Substitutions in a minibinder against calmodulin

Target, calmodulin: MADSLTEEQVSEFKEAFSLFDKDGDGEITTKELGTVMRSLGQNPSESELQDMINEVDSDNNGTIDFPEFLTMMARKMKDTDSEEEIREAFKVFDRDNNGFISAAELRHVMTSIGEKLTDDEVDEMIHEADQDGDGRIDYNEFVQLMMQK

Starting binder: MSKRLRKKLISYIYAIVALKRARRNGGADRPWDRIFAAVMSFIANGGRERAALEIFRRFLRLVQ

Folding the sequences together gives this model.
Amino acid sequence: MADSLTEEQVSEFKEAFSLFDKDGDGEITTKELGTVMRSLGQNPSESELQDMINEVDSDNNGTIDFPEFLTMMARKMKDTDSEEEIREAFKVFDRDNNGFISAAELRHVMTSIGEKLTDDEVDEMIHEADQDGDGRIDYNEFVQLMMQK
Amino acid sequence: MSKRLRKKLISYIYAIVALKRARRNGGADRPWDRIFAAVMSFIANGGRERAALEIFRRFLRLVQ
Repeated sequence: MADSLTEEQVSEFKEAFSLFDKDGDGEITTKELGTVMRSLGQNPSESELQDMINEVDSDNNGTIDFPEFLTMMARKMKDTDSEEEIREAFKVFDRDNNGFISAAELRHVMTSIGEKLTDDEVDEMIHEADQDGDGRIDYNEFVQLMMQK
Repeated sequence: MSKRLRKKLISYIYAIVALKRARRNGGADRPWDRIFAAVMSFIANGGRERAALEIFRRFLRLVQ
């Protein structure tokens, strides 16, 4: 399961594990999971938190260690690589629903998620993806951008 | 595109896809899709927890 991840990806997931494991003891409890979920604006029940832990807790000790966490993250990453899921992401960028992502749409979405791009950075992203040279990114170009590692 | 921007874009797209899947899915996979989205936001923001939480909330708006 986790064997498809690069060393860099594993290191990044290890840092992300610290979002949950505030004590640094190598285990995520229902309390720590609930704290993160509530910080994300969610309000899970104790039953829901237990269900989440049970889904990954192979040794039944009531907590999540890093190997279990990493296995779940790798699974979700593989689930995300499908063409159908990438098509759904395209719709978020293509706000006019015209089959293309313009420079303005790309800038708007990236700004909405906290990334301020210079005009040169936007042009670079468009230029790399825009194989037919029309100054926009169509679905096929977007899929190819996403399928590159 | 610079390696930094490419990595950020890929991570953001993974987060967006996961949140859209969480809206479609029920059951136990839905909360784990949200956790995965938060993790990808954290990675995209260079490991800065507070910024990642703000970006995650913006992702929720994008997929609605």

All structures and binding outcomes described here were computed predictions, and none was measured in an experiment.

The first candidate made the substitution I13F in the starting design, which served as the parent. Ile13, in the binder's first helix, lay against target Phe93, Phe142 and Met146. In the modelled complex, the I13F variant bound about as favorably as the parent, and it was not kept. The new ring met the same residues, and binder Met1 gained a contact with target Glu128. This hydrophobic pocket appeared to accept a larger side chain without rewarding it.

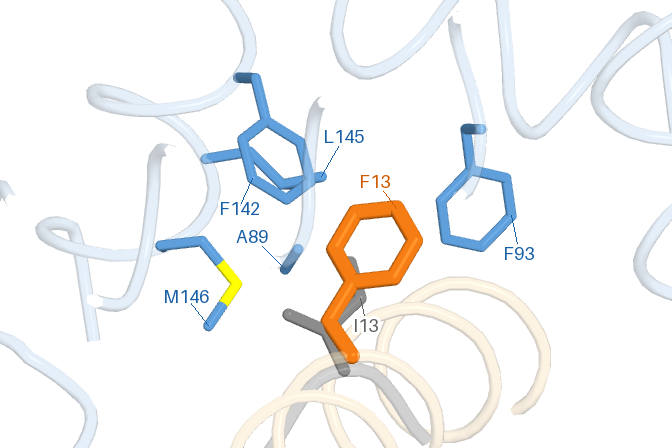
I13F beside target Phe93, Phe142 and Met146, with the old side chain in gray, the new one in orange and target residues in blue. Here and below, any dashes link polar atoms that lie close in one sampled model; the text follows the consensus of the predictions, so the two can differ.

F36P changed the binder's second helix, where Phe36 rested against target Phe13, Met73, Lys76 and Met77. The substitution was notable because it severely impaired predicted binding, and the parent stayed. The variant could not be placed reliably on the target, so its contacts were unknown. Losing a large nonpolar surface was a likely cause, and proline, which lacks a backbone hydrogen bond donor, may also have disturbed the helix.

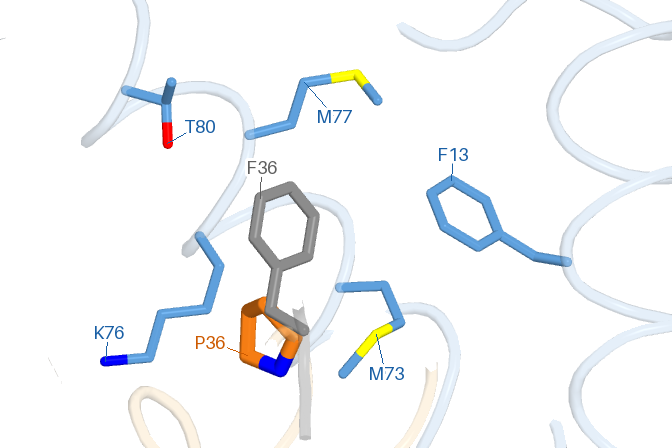
F36P laid onto the parent's pose, with target Phe13, Met73, Lys76 and Met77.

R21S replaced a first-helix arginine that hydrogen bonded to target Thr80 and sat near the like charge of target Lys76. In a word, the predicted effect was neutral, and the parent was retained. Ser21 only grazed target Glu85. Relief from charge repulsion may have offset the lost hydrogen bond, or neither may have mattered much.

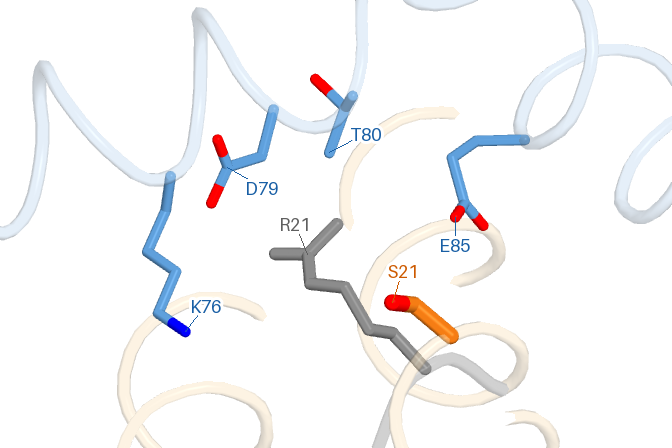
R21S with target Lys76, Asp79, Thr80 and Glu85.

F36E put an acidic side chain in place of the binder ring that contacted target Phe13, Met73, Lys76 and Met77. Following F36E, predicted binding was greatly reduced, and the candidate was dropped. No dependable arrangement of the complex emerged. Glutamate suits a helix far better than proline, so the shared problem was probably the missing ring. Burying a charge among methionines would also be costly, even with a lysine nearby.

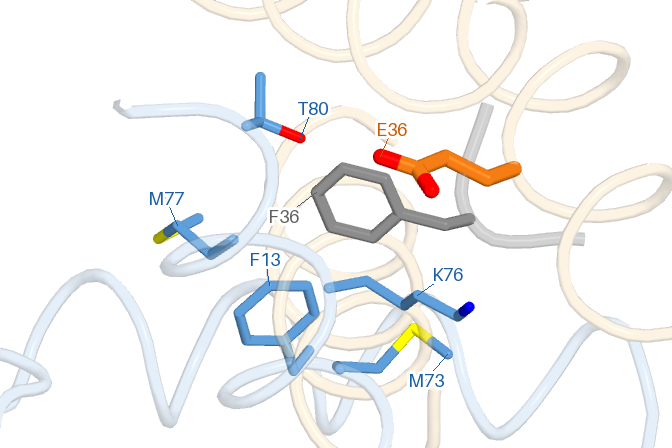
F36E laid onto the parent's pose, with target Phe13, Met73, Lys76 and Met77.

R24Y replaced an arginine late in the first helix that formed a salt bridge with target Glu85. With this substitution, the binder was predicted to end up binding about as well as before, so the parent stood. Tyr24 found no lasting partner, but binder Arg21 took up a salt bridge with target Glu85, which may have compensated.

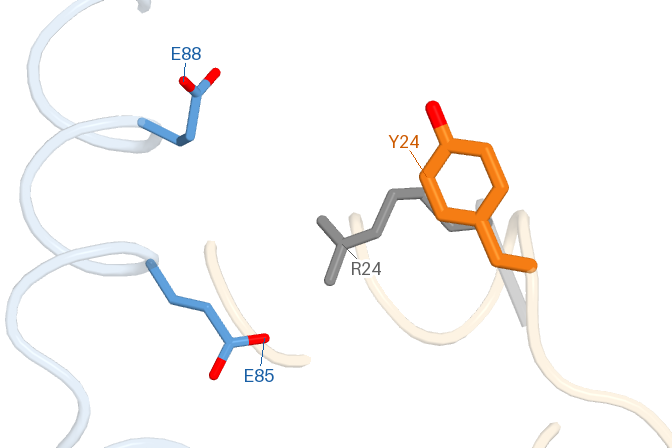
R24Y with target Glu85 and Glu88.

W32Q+L62R altered two helices. Binder Trp32, in the second, sat among target Met52, Val56, Ile64, Met72 and Met73 and hydrogen bonded to the Met52 backbone. Binder Leu62, in the third, touched target Val92. In simulations, the variant was predicted to bind less favorably than the parent and was set aside. Neither new side chain could be located with confidence. Glutamine would fill the tryptophan's pocket poorly and arginine would bring charge to a nonpolar contact, but their effects could not be separated.

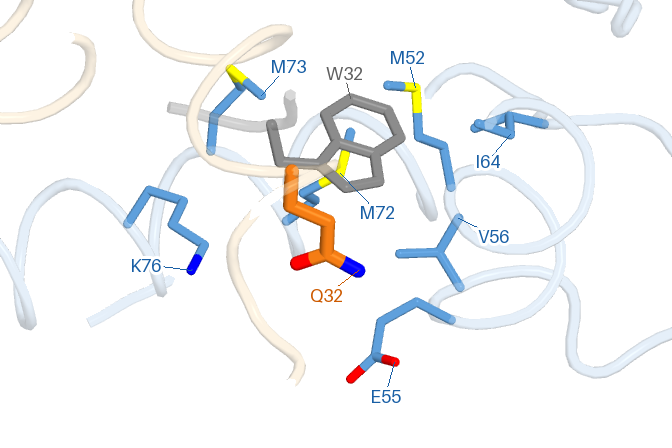
W32Q with target Met52, Val56, Ile64, Met72 and Met73.

A28G+V39I changed two residues of the second helix. Ala28 had brushed target Glu55, while Val39 lay against target Phe13, Ala16 and Met73. The point of interest was that the pair hardly moved predicted binding, and it was not carried forward. Gly28 had no stable contact, whereas Ile39 kept the valine's partners and added target Phe20 and Phe69. Binder Tyr14 also gained packing and a hydrogen bond with target Lys149. Glycine's flexibility may have cancelled a gain, or the added contacts may have been worth little.

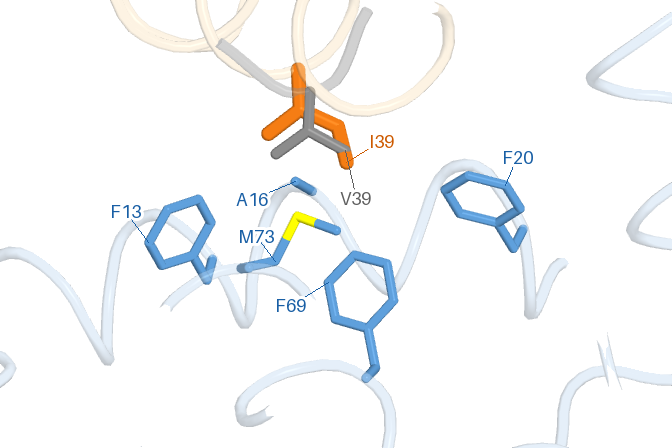
V39I with target Phe13, Ala16, Phe20, Phe69 and Met73.

R57E reversed the charge of a third-helix residue that hydrogen bonded to the backbone of target Ser39. The prediction could be summed up as neutral, and the parent remained. Glu57 made no persistent contact, while binder Arg21 gained a salt bridge with target Glu85. The hydrogen bond to the backbone therefore seemed dispensable.

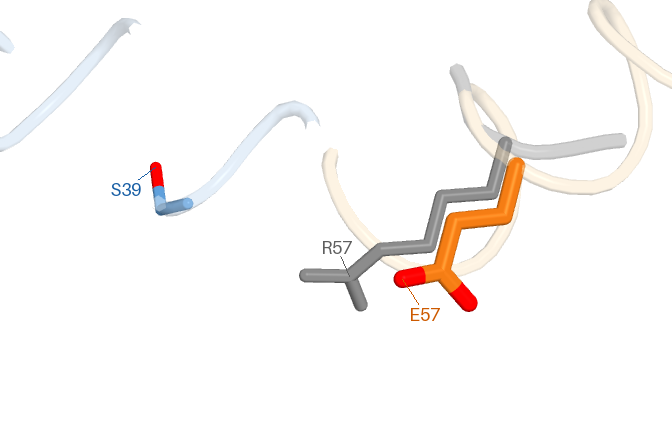
R57E with target Ser39.

I35Y replaced a second-helix isoleucine nestled against target Phe20 and Met37. Following I35Y, computed binding fell sharply, and the substitution was discarded. The model gave no trustworthy placement from which to read new contacts. A plausible explanation was that this site lacked room for a rigid ring, or had no partner for a buried hydroxyl.

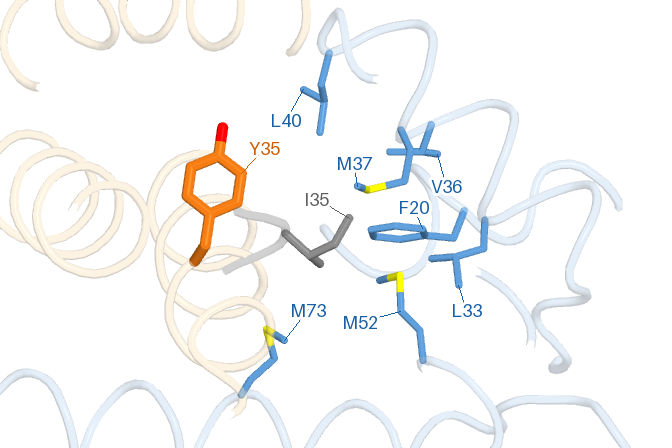
I35Y laid onto the parent's pose, with target Phe20, Leu33, Val36, Met37 and Met52.

I55E changed a third-helix isoleucine that leaned on target Ile113. As for the outcome, the binder was expected to bind about as well as before, and the parent was unchanged. Binder Glu55 only skimmed target Ser112. The original hydrophobic contact was probably peripheral, at a place where a charge could remain in water.

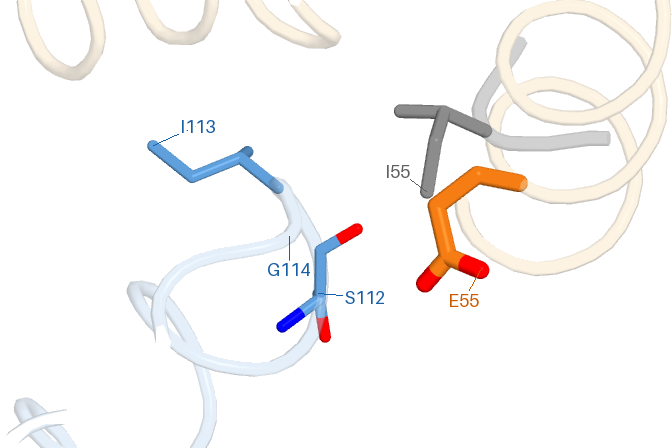
I55E with target Ser112, Ile113 and Gly114.

L5P fell near the start of the first helix, where Leu5 touched target Leu117 and Glu121. In the simulated complex, the variant was predicted to bind about as favorably as the parent and did not replace it. Pro5 lay against target Glu124 and Met125 instead. Proline is generally easier to accommodate in a helix's first turn than in its middle, which may explain the tolerance.

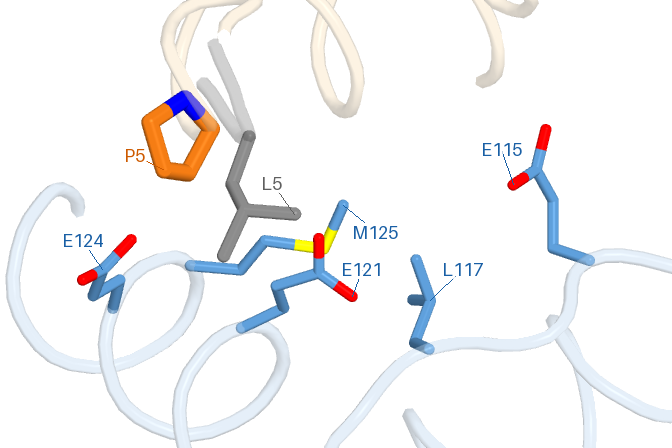
L5P with target Leu117, Glu121, Glu124 and Met125.

R58L exchanged a third-helix arginine that rested on target Ser112. It was instructive in that it left predicted binding about where it was, and it was not adopted. Leu58 touched both Ser112 and Ile113 of the target. The added nonpolar contact was perhaps too exposed to contribute much.

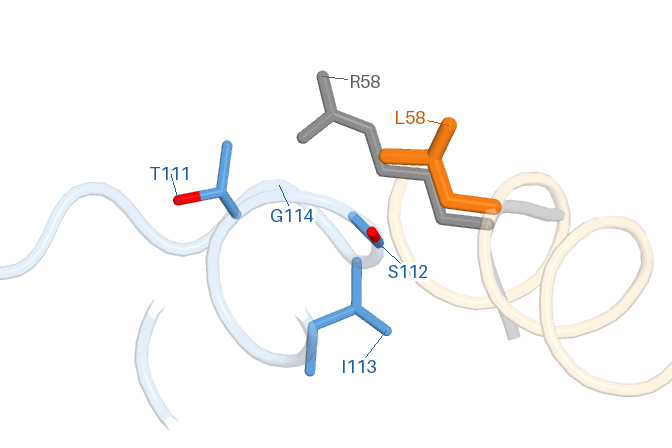
R58L with target Thr111, Ser112, Ile113 and Gly114.

A38Y enlarged a second-helix alanine whose only partner was target Leu40. The one-word verdict of the prediction was better, and this candidate became the parent. Tyr38 reached target Leu19 and Val36 as well as Leu40. Nearby, binder Pro31 gained contact with target Met37, and binder Arg34 settled against target Leu40 and hydrogen bonded to its backbone. The ring probably covered a hydrophobic patch that alanine was too short to reach, in contrast to position 35, where isoleucine may already have filled the space.

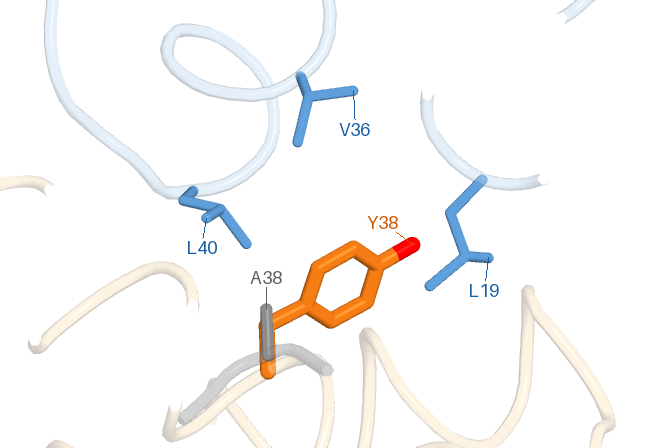
A38Y with target Leu19, Val36 and Leu40.

K7N+F36H was built on the parent carrying Tyr38. Binder Lys7, in the first helix, formed salt bridges with target Glu8 and Glu12, and binder Phe36 contacted target Phe13, Met73, Lys76 and Met77. Following these substitutions, predicted binding was reduced, and neither was kept. Asn7 scarcely reached target Glu8, His36 retained only target Lys76 and Met77, and binder Lys8 lost its packing against target Glu115. A poorer fit for the smaller, more polar histidine would agree with the earlier results at position 36, although the lost salt bridges could also have been responsible.

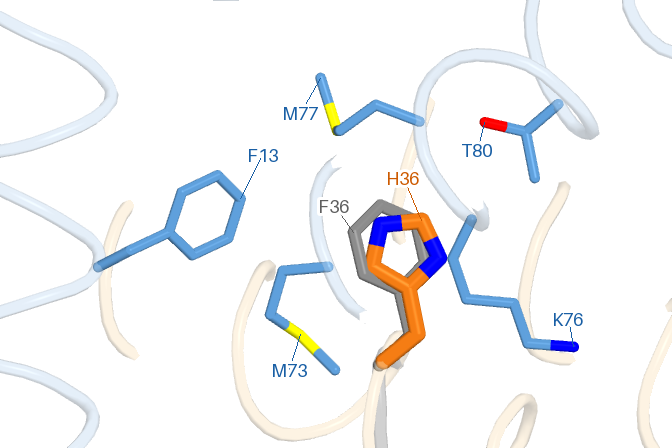
F36H with target Phe13, Met73, Lys76 and Met77.

P31L replaced a proline early in the second helix that touched target Met37 and Met52. With P31L, the binder ended up with better predicted binding, and the new parent carried both Leu31 and Tyr38. Leu31 kept both methionine contacts and added target Glu48. Binder Ala28 came against target Asp51 and Met52, while binder Arg34 lost its contacts with target Leu40 and binder Asp29 approached the like charge of target Glu55. Leucine may have fitted the methionines better, or let the start of the helix settle closer to the target.

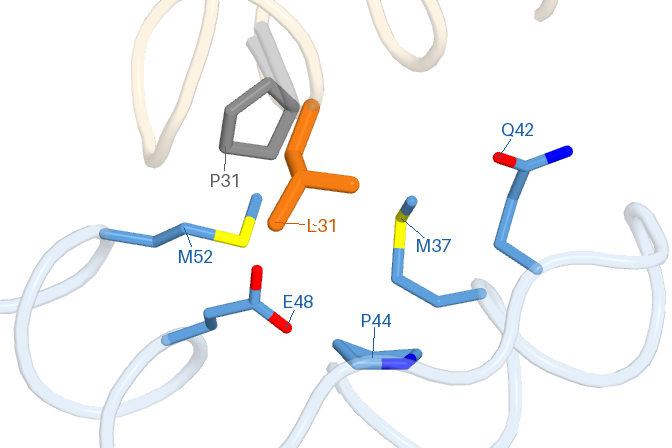
P31L with target Met37, Glu48 and Met52.

V17T+F59I changed first-helix Val17, which lay against target Thr80 and Glu85, and third-helix Phe59, which lay against target Ile113. In simulations, the variant was predicted to bind more favorably than the parent, and both substitutions were kept. Thr17 hydrogen bonded to target Thr80 and contacted target Ala89, while Ile59 stayed on target Ile113. Binder Val39 gained target Phe20. Binder Ile16 and Ile55 lost touch with target Ala89 and Ile113, respectively, and binder Arg34 lost its hydrogen bond to target Gln42. Threonine may have helped by offering a hydroxyl in a shape like valine's, but neither substitution was tested alone.

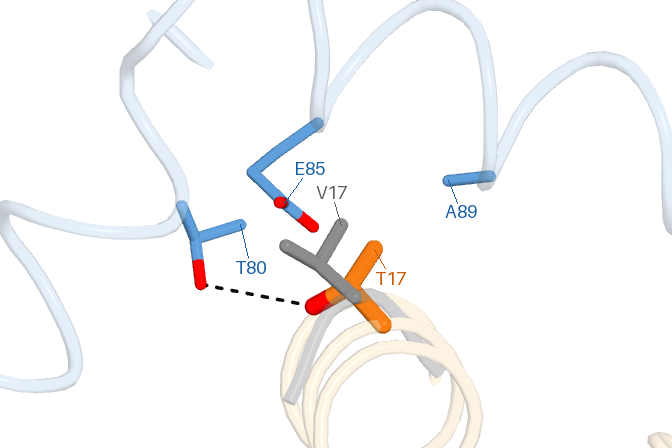
V17T with target Thr80, Glu85 and Ala89.

The best design overall carried V17T+P31L+A38Y+F59I. It was predicted to bind far better than the starting design, and its interface was modelled with confidence.

Final binder: MSKRLRKKLISYIYAITALKRARRNGGADRLWDRIFAYVMSFIANGGRERAALEIFRRILRLVQ

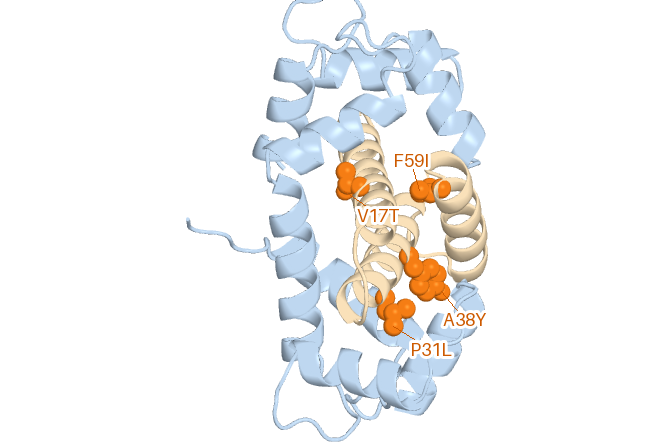
The final complex, with calmodulin in pale blue, the binder in pale orange and the side chains that differ from the start as orange spheres.

Taken together, the predictions favored a binder that fitted nonpolar side chains to both of calmodulin's methionine-rich lobes. In the binder's second helix, this meant phenylalanine at 36, a compact aliphatic residue such as isoleucine at 35, and probably tryptophan at 32, although that position was changed only in a pair. Around this core, they favored tyrosine at 38, covering target Leu19, Val36 and Leu40, and leucine at 31, against target Met37 and Met52. In the other lobe, binder Leu9, Ile13 and Ile16 gathered around target Phe93, and position 13 accepted either isoleucine or phenylalanine. Binder Thr17, hydrogen bonded to target Thr80, was favored in combination with Ile59.

The predictions argued against proline or glutamate at binder position 36, tyrosine at 35, and the combinations that made position 32 or 36 more polar. The single substitutions at 5, 21, 24, 55, 57 and 58 made little difference, even when they removed a hydrogen bond or salt bridge. What the modelled interface seemed to reward most was an intact hydrophobic core, extended where the target had nonpolar surface left to cover.